A tryptophan, ringed by heavy-chain side chains, lay at the centre of the site where an antibody Fv was modelled against an archaeal DUF3795 domain-containing protein.

Target sequence: MSNLFSPCGINCAACPWYKGEMEPQCAGCYAVEGKPFWGTCEAFSCAAEHGVEHCGLCSDFPCREFMTRYDPREGPENALMRAGLLAYRAKYGDEEALELLEKAESYEKPE

Starting Fv: VH: QVQLVQSGAEVKKPGASVKVSCKASGYTFTGYFIHWVRQAPGQGLEWMGYIVPQNGNAKYNEKFRGKATMTSDTSASTAYMELSSLRSDDTAVYYCARTSYPRLSFYYWGQGTTVTVSS VL: DIVMTQSPSTLSASVGDRVTITCKASQDVSKKLAWYQQKPGKAPKLLISDASKLASGVPSRFSGSGSGTEFTLTISSLQPDDFATYFCQQNYKGPLTFGQGTKLEIK

The predicted pose of the binder on its target:
Amino acid sequence: MSNLFSPCGINCAACPWYKGEMEPQCAGCYAVEGKPFWGTCEAFSCAAEHGVEHCGLCSDFPCREFMTRYDPREGPENALMRAGLLAYRAKYGDEEALELLEKAESYEKPE
Amino acid sequence: QVQLVQSGAEVKKPGASVKVSCKASGYTFTGYFIHWVRQAPGQGLEWMGYIVPQNGNAKYNEKFRGKATMTSDTSASTAYMELSSLRSDDTAVYYCARTSYPRLSFYYWGQGTTVTVSS
Amino acid sequence: DIVMTQSPSTLSASVGDRVTITCKASQDVSKKLAWYQQKPGKAPKLLISDASKLASGVPSRFSGSGSGTEFTLTISSLQPDDFATYFCQQNYKGPLTFGQGTKLEIK
């Protein structure tokens, strides 16, 4: 399993806790088996209960629980982006999904 | 509707302590981090650290280690910050603010609590 | 610690003006920069996250740009409600740090 992805599509490579830029350093959801420094991750437990590596492989995906996991003042854009990322990951695997995500994170529109 | 309501203003003498509360409503308290930010009169903002209500762990800006103690009470949906051994330069407005892991920009803030330390 | 330096410290302008506030980081913070507006006696209000993403409910006359070490906040046509103090904040690396502020005053 890749330590750079969570079951819910959070990019660990861009996370300040995973990178050691915020304390404590996070080892990634798979390394800590869903018990990160901030508690117990329900998304990890749910994926494990459904026998899938991540939410994008679940037959119920995208589920209401996933799509409503966002701050109402920020809106659903993050949930939509993570859903798209997980669908891409499910079809093309971790490496291609990470490459696309890195491109999106550093993208600068041409002049 | 997300709200963070802080305790009222405090006036203290040097050497005393103060405990500021931040009561949360409109969301699942244990699902989010609470940060503390201070602002001395006429000055900028200083990040003090954060607490994780789900497990009670706190991480401090080193500048405030030993000065501030952050706790939470999940049954009351309330975060606390205690300042010890108060000095006049601890006079400031203290804010709580909420983030959703892994974000670190602050959309939701408490109204602030003024702590005045005077001899 | 990453030092955030804003310029100018004080800016006088008239309604309708285009104003620009600059924030410089002492090291590369990628796009991990937020802008806040603060009025006297009030908590800061988030305007911009990730250097350029407008927060919910913020008018489109506000915009942010930059990456790495230099960032700008622009107000395209200044309104009376915009007279306030503005802070940048890096959230690339702990401890999180803010600029010293830019006070925008009516001319």
């Amino acid at each position: 399993m890749s330590n750079l992805f969570s079951p819910c599509g959070i990019n660990c490579a861009a996370c300040p806790w995973y990178k050691g830029e915020m304390e404590p350093q996070c080892a990634g959801c798979y390394a800590v088996e869903g018990k990160p420094f901030w508690g117990t991750c329900e998304a990890f437990s749910c994926a494990a209960e459904h026998g899938v590596e991540h939410c994008g492989l679940c037959s119920d995906f995208p589920c209401r629980e996933f799509m409503t996991r966002y701050d109402p003042r920020e809106g659903p854009e993050n949930a939509l982006m993570r859903a798209g990322l997980l669908a891409y990951r499910a079809k093309y695997g971790d490496e291609e999904a990470l490459e696309l995500l890195e491109k999106a994170e550093s993208y600068e529109k041409p002049e | 509707q997300v709200q963070l309501v802080q305790s009222g203003a405090e006036v203290k003498k040097p050497g005393a302590s103060v405990k500021v509360s931040c009561k949360a409503s409109g969301y699942t308290f244990t699902g989010y981090f609470i940060h503390w930010v201070r602002q001395a009169p006429g000055q900028g903002l200083e990040w003090m650290g954060y607490i994780v209500p789900q497990n009670g762990n706190a991480k401090y800006n080193e500048k405030f280690r030993g000065k501030a103690t952050m706790t939470s009470d999940t049954s009351a949906s309330t975060a606390y910050m205690e300042l010890s051994s108060l000095r006049s330069d601890d006079t400031a407005v203290y804010y709580c603010a909420r983030t959703s892991y892994p974000r670190l920009s602050f959309y939701y803030w408490g109204q602030g609590t003024t702590v005045t330390v005077s001899s | 610690d990453i030092v955030m330096t804003q310029s100018p410290s004080t800016l006088s302008a008239s309604v309708g003006d285009r104003v620009t506030i600059t924030c410089k980081a002492s090291q590369d913070v990628s796009k991990k920069l937020a802008w806040y507006q603060q009025k006297p006696g009030k908590a800061p209000k988030l305007l911009i996250s990730d250097a350029s993403k407008l927060a919910s409910g913020v008018p489109s006359r506000f915009s942010g740009s930059g990456s790495g070490t230099e960032f700008t906040l622009t107000i395209s046509s200044l309104q009376p409600d915009d007279f306030a103090t503005y802070f940048c904040q890096q959230n690339y690396k702990g401890p999180l740090t803010f600029g010293q502020g830019t006070k925008l005053e009516i001319k």

All structures were predicted, and each outcome came from comparing computed interfaces, not from measurement. Binder residues carry the prefix H: (heavy) or L: (light), target residues carry none, and numbering is sequential along each chain.

In the starting model, that tryptophan, W17, was surrounded by H:F33, H:Y50, H:Y101, H:P102 and H:L104. F37, W38 and M22 extended this nonpolar patch. CDR-H3 also reached the charged loop bearing D71, R73 and E74, while CDR-L3 met E21.

## Trial 1: H:R103T

Adding H:R103T to the starting design was predicted to make binding far weaker. The CDR-H3 arginine had lain against E74 and formed a salt bridge with it. Threonine is short and uncharged, so losing that pairing may have mattered in this background, but the variant could not be placed reliably on the target.

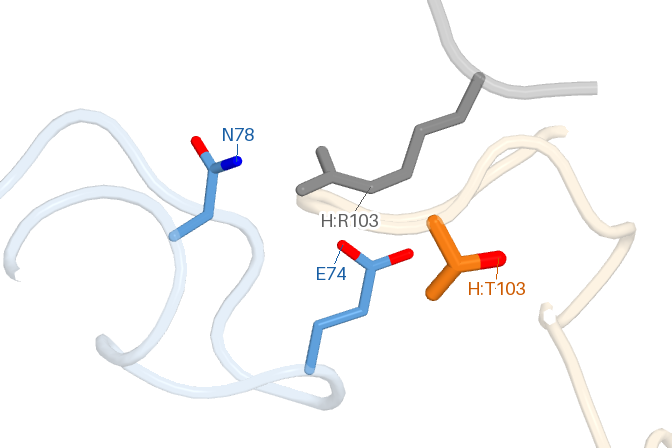
H:R103T overlaid on the earlier pose near E74 and N78, with the old side chain gray, the new one orange and target residues blue. In every panel, a dashed line is a polar contact in that particular model; only those that persist from model to model count as bonds in the text.

## Trial 2: H:R103S

H:R103S, compared with the starting design, produced much looser predicted binding. Serine likewise removed the charge facing E74, although no dependable pose emerged to confirm the cause. The arginine was kept.

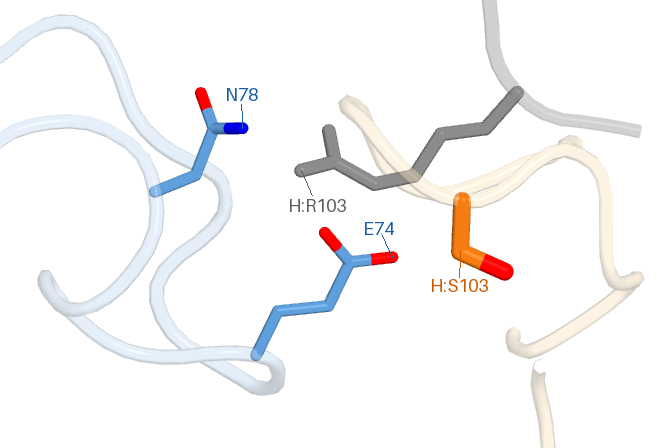
H:R103S overlaid on the earlier pose, with E74 and N78.

## Trial 3: H:F33Y

All told, the H:F33Y variant was expected to bind far more weakly. In CDR-H1, H:F33 had nestled against W17, F37 and W38. The variant's placement was uncertain, but this aromatic cluster may have offered neither room nor a polar partner for the added hydroxyl.

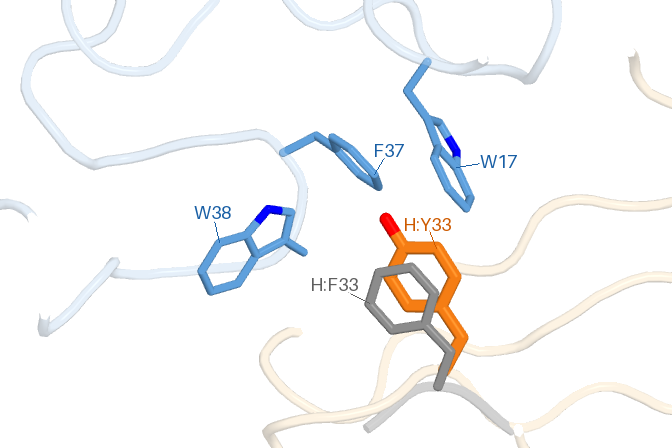
H:F33Y overlaid on the earlier pose, with W17, F37 and W38.

## Trial 4: L:Y92K

Introducing L:Y92K was predicted to tighten binding. The CDR-L3 tyrosine had only grazed P16, K19 and E21, whereas lysine formed a salt bridge with E21. That attraction apparently outweighed the nearby like charge of K19. This variant became the best design so far.

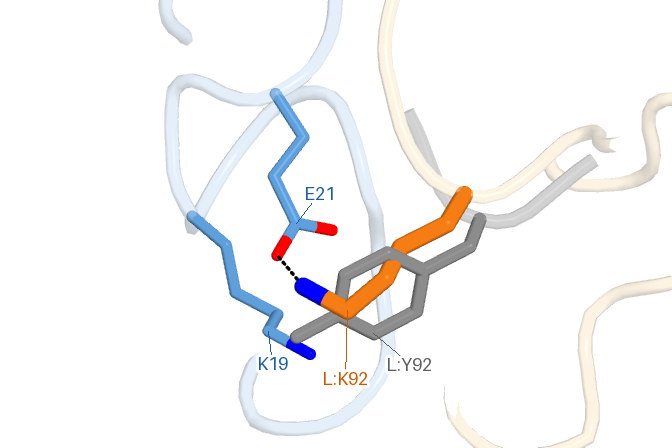
L:Y92K with K19 and E21.

## Trial 5: L:K31H

Compared with the best design so far, L:K31H gave about equivalent computed binding. Neither lysine nor histidine made a persistent target contact from this CDR-L1 position, which probably explained the indifference. The substitution was not carried forward.

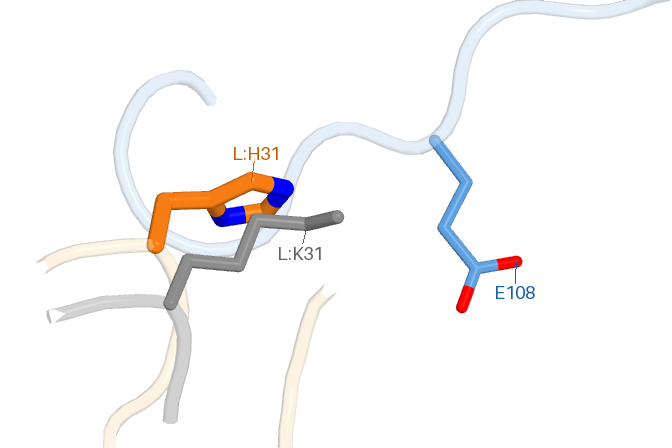
L:K31H with the target's E108.

## Trial 6: L:L96F

Overall, the L:L96F variant was predicted to bind far more weakly. The CDR-L3 leucine had made only glancing contact with M22, and the variant had no trustworthy pose. So light a contact did not explain the loss, though a bulky ring might have crowded M22 or the junction between the heavy and light chains.

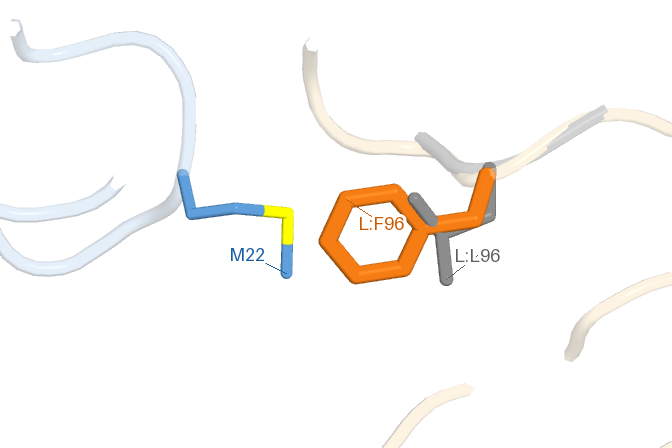
L:L96F overlaid on the earlier pose, with M22.

## Trial 7: H:F33I

Adding H:F33I was expected to weaken binding greatly. Phenylalanine had presented a flat ring to W17, F37 and W38, and the isoleucine variant could not be positioned with confidence. Isoleucine is nonpolar but branched near the backbone, so the result suggested that shape mattered here as well as hydrophobicity.

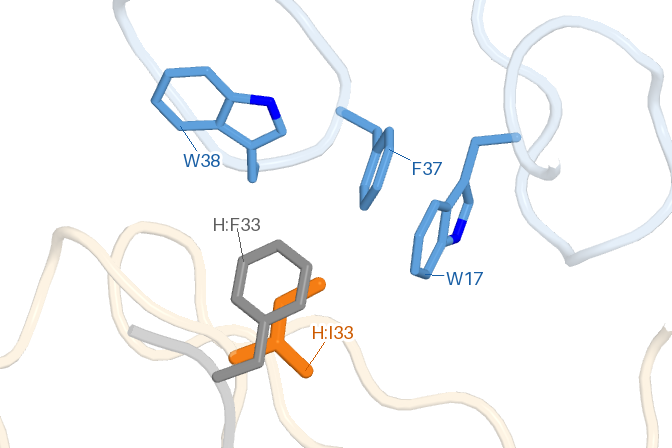
H:F33I with W17, F37 and W38.

## Trial 8: H:R103S

H:R103S, now made in the design carrying L:K92, left predicted binding about the same. Arginine's packing and salt bridge with E74 gave way to side-chain and backbone hydrogen bonds with that residue. The background differed from that of trial 2 only by L:Y92K, so the added anchor at E21 may have made the arginine dispensable. H:R103 was nevertheless retained.

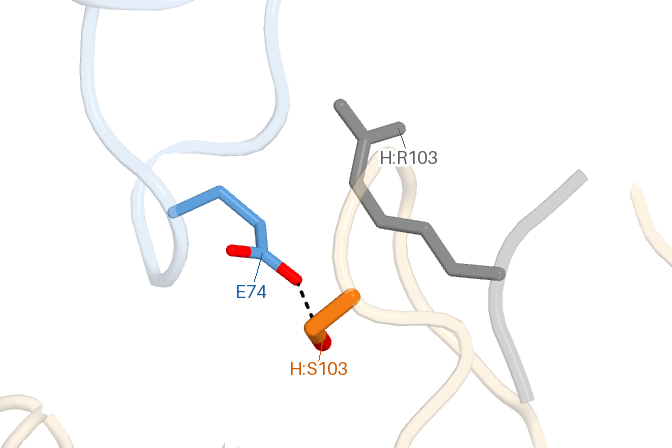
H:R103S with E74, the previous binder overlaid on the new pose.

## Trial 9: H:S105K

On balance, the H:S105K variant was computed to bind more strongly. This CDR-H3 serine had made no lasting target contact, but the longer, positively charged lysine reached E74 and formed a salt bridge. H:Y107 also gained a hydrogen bond to E74, while H:R98 lost its salt bridge with D71. Fuller engagement of E74 seemed to repay that loss, and H:S105K joined L:Y92K in the best design so far.

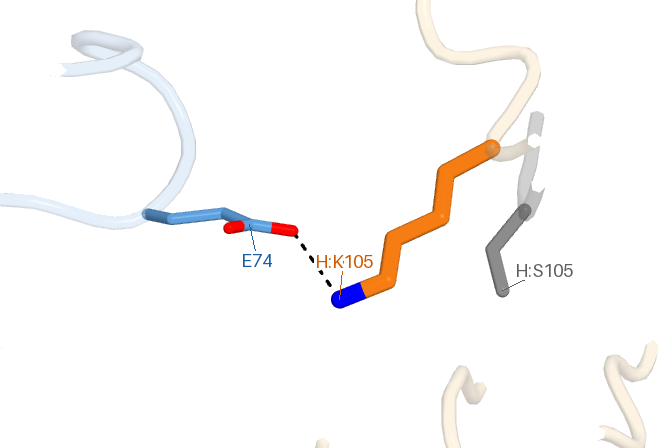
H:S105K with E74.

## Trial 10: H:L104W

Introducing H:L104W was predicted to make binding far weaker. The CDR-H3 leucine had fitted against P16, W17 and M22, whereas tryptophan touched only W17. H:F33 also lost its packing with W17, H:Y50 its hydrogen bond to W17, and the framework residue H:W47 its contact with M22. The large indole probably wedged the core apart, and salt bridges gained from H:K59 to E23 and from H:R98 to D71 did not compensate.

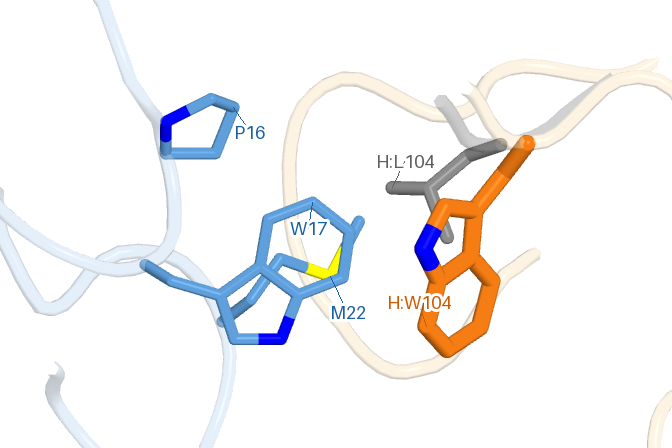
H:L104W with P16, W17 and M22.

## Trial 11: H:R103K

Set against the best design so far, H:R103K produced similar predicted binding. Arginine had formed a salt bridge with E74 and, in this model, a hydrogen bond to N78, while lysine merely brushed W17 and E74. As in trial 8, an interface better supported elsewhere appeared able to spare the arginine's contacts. The substitution was not adopted.

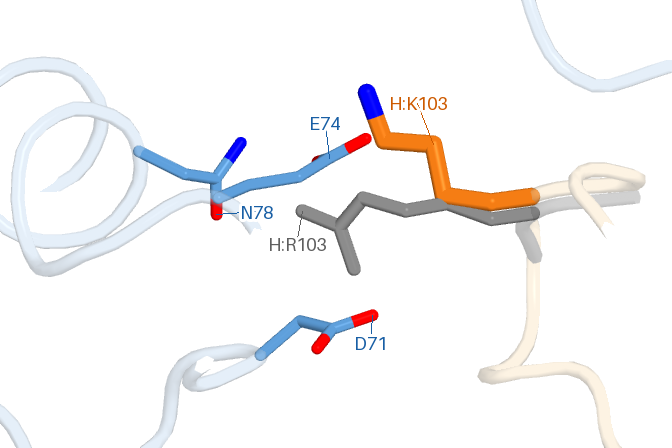
H:R103K with D71, E74 and N78.

## Trial 12: H:Y107D

All told, the H:Y107D variant was expected to bind more weakly. The CDR-H3 tyrosine had rested on R73 and E74 and hydrogen-bonded to E74. Aspartate gave up those contacts and placed a negative charge near D71 and E74. Lost packing and repulsion plausibly both contributed, despite a new hydrogen bond from H:Y108 to R73.

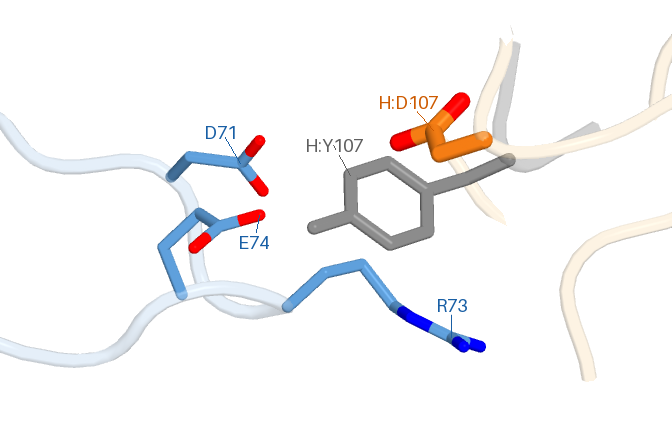
H:Y107D with D71, R73 and E74.

## Trial 13: H:N55V

Adding H:N55V made little difference to predicted binding. In CDR-H2, asparagine's hydrogen bond to the F37 backbone was replaced by valine packing against W38. A polar contact seemed to have been traded for a nonpolar one of similar worth, and asparagine was kept.

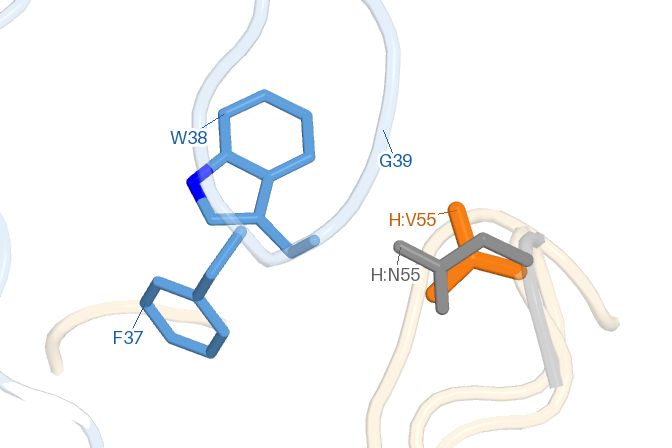
H:N55V with F37, W38 and G39.

## Trial 14: H:G31N

Relative to the best design so far, H:G31N gave essentially unchanged computed binding. Neither residue engaged the target steadily from this CDR-H1 position, so the added amide presumably found no partner there. Glycine was retained.

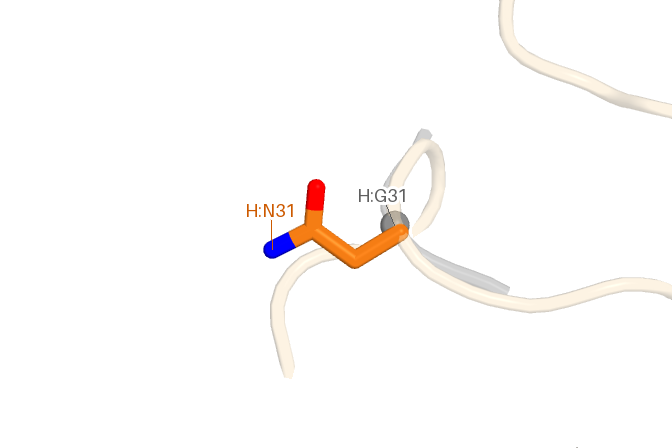
H:G31N, with no target residue close enough to be drawn.

## Trial 15: H:F33M

Overall, the H:F33M variant was predicted to bind more weakly. Methionine preserved the contacts with W17 and F37 but lost the one with W38. Its flexible chain probably imitated the ring only in part. Together with the tyrosine and isoleucine results, this pointed to a pocket closely matched to phenylalanine.

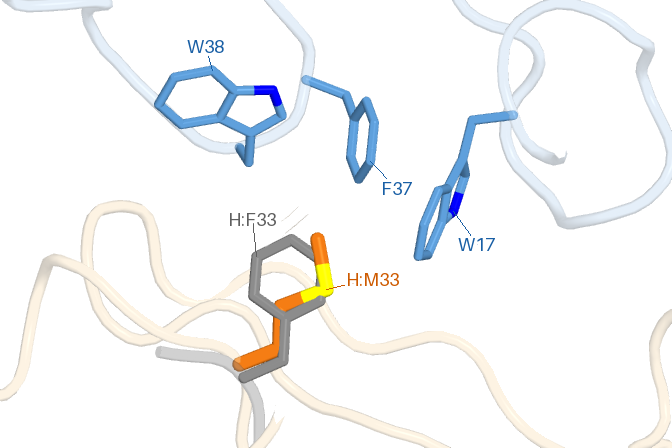
H:F33M with W17, F37 and W38.

## Trial 16: H:Y107W

Introducing H:Y107W was expected to leave binding much as it was. Tryptophan still lay against R73 and E74, although without tyrosine's hydrogen bond to E74. Read alongside the aspartate variant, this suggested that a broad, uncharged ring mattered more than the hydroxyl. Tyrosine stayed in the design.

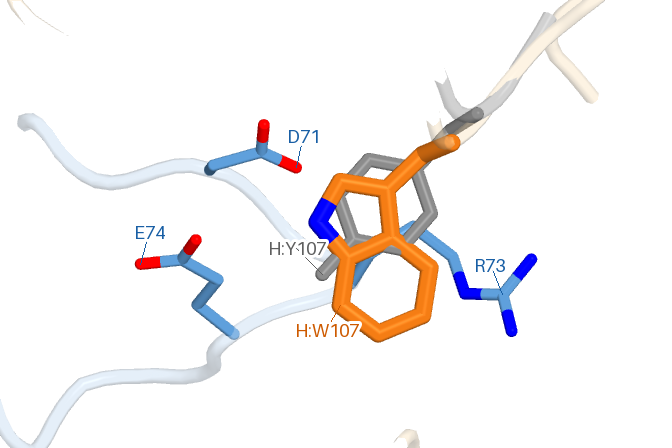
H:Y107W with D71, R73 and E74.

## Trial 17: H:S100Y

H:S100Y, compared with the best design so far, produced tighter predicted binding. The CDR-H3 serine had scarcely reached D71, whereas tyrosine packed against both Y70 and D71, probably covering surface that the small residue had left unused. Elsewhere, H:N57 gained a hydrogen bond to the F37 backbone and H:Y101 lost contact with C15. The substitution was carried forward.

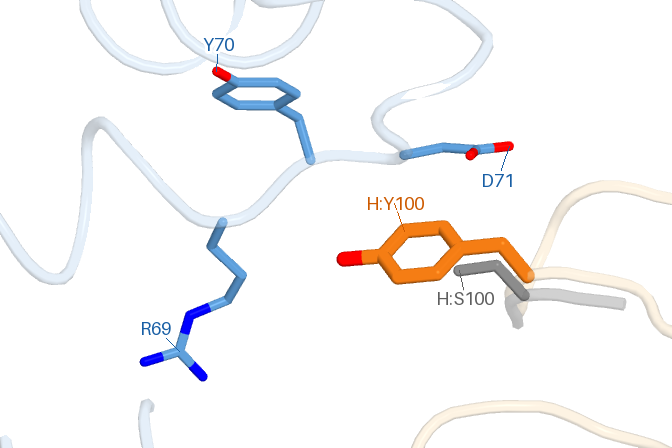
H:S100Y with R69, Y70 and D71.

## Trial 18: H:P102Y

On balance, the H:P102Y variant was computed to bind more weakly. The CDR-H3 proline had sat against I10 and W17. Tyrosine kept the I10 contact and hydrogen-bonded to N78 but lost W17, and the neighbouring H:Y101 came away from W17 and F37. A new backbone hydrogen bond from L:S56 to R73 did not offset this. The compact, rigid proline may have held the loop in a shape suited to the aromatic patch.

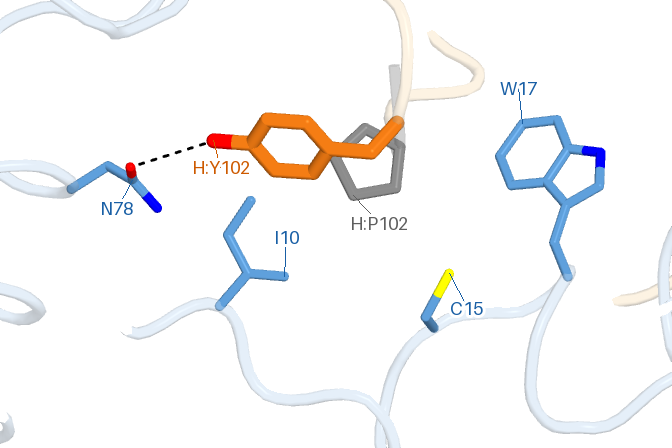
H:P102Y with I10, C15, W17 and N78.

## The resulting design

The best design overall was that of trial 17, combining L:Y92K/H:S105K/H:S100Y. It was predicted to bind far more strongly than the starting Fv, and its interface was modelled with confidence.

Final Fv: VH: QVQLVQSGAEVKKPGASVKVSCKASGYTFTGYFIHWVRQAPGQGLEWMGYIVPQNGNAKYNEKFRGKATMTSDTSASTAYMELSSLRSDDTAVYYCARTYYPRLKFYYWGQGTTVTVSS VL: DIVMTQSPSTLSASVGDRVTITCKASQDVSKKLAWYQQKPGKAPKLLISDASKLASGVPSRFSGSGSGTEFTLTISSLQPDDFATYFCQQNKKGPLTFGQGTKLEIK

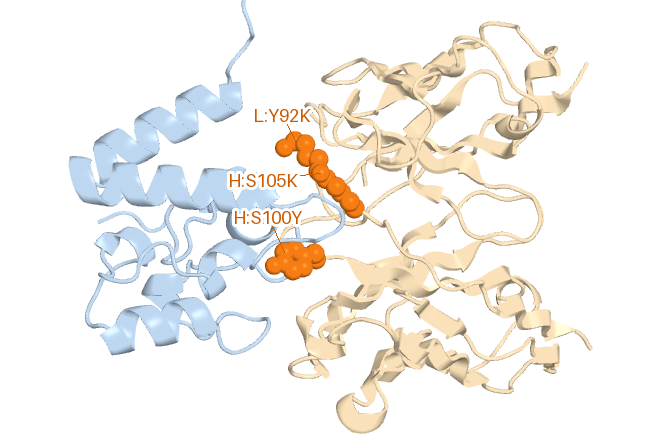
The whole final complex, with the target pale blue, the binder pale orange and the side chains of L:Y92K/H:S105K/H:S100Y as orange spheres.

The predictions favoured a closely fitted, largely nonpolar core around W17, M22, F37 and W38, built on the plain aromatic ring of H:F33, the compact H:P102 and the medium-sized aliphatic H:L104. H:Y50 and H:Y101 also lined this core but were never varied. At its margins, the models preferred long, positive side chains facing glutamates, namely L:K92 at E21 and H:K105 at E74. They also favoured aromatic surface along the loop from Y70 to E74, supplied by tyrosine at H:100 and tyrosine or tryptophan at H:107.

H:R103 appeared important in the starting design but tolerated serine or lysine in designs carrying L:K92, and the substitutions tried at L:31, H:31 and H:55 made little difference. The predictions argued against replacing H:F33, placing bulky rings at H:102, H:104 or L:96, and putting an acidic side chain at H:107, beside D71 and E74.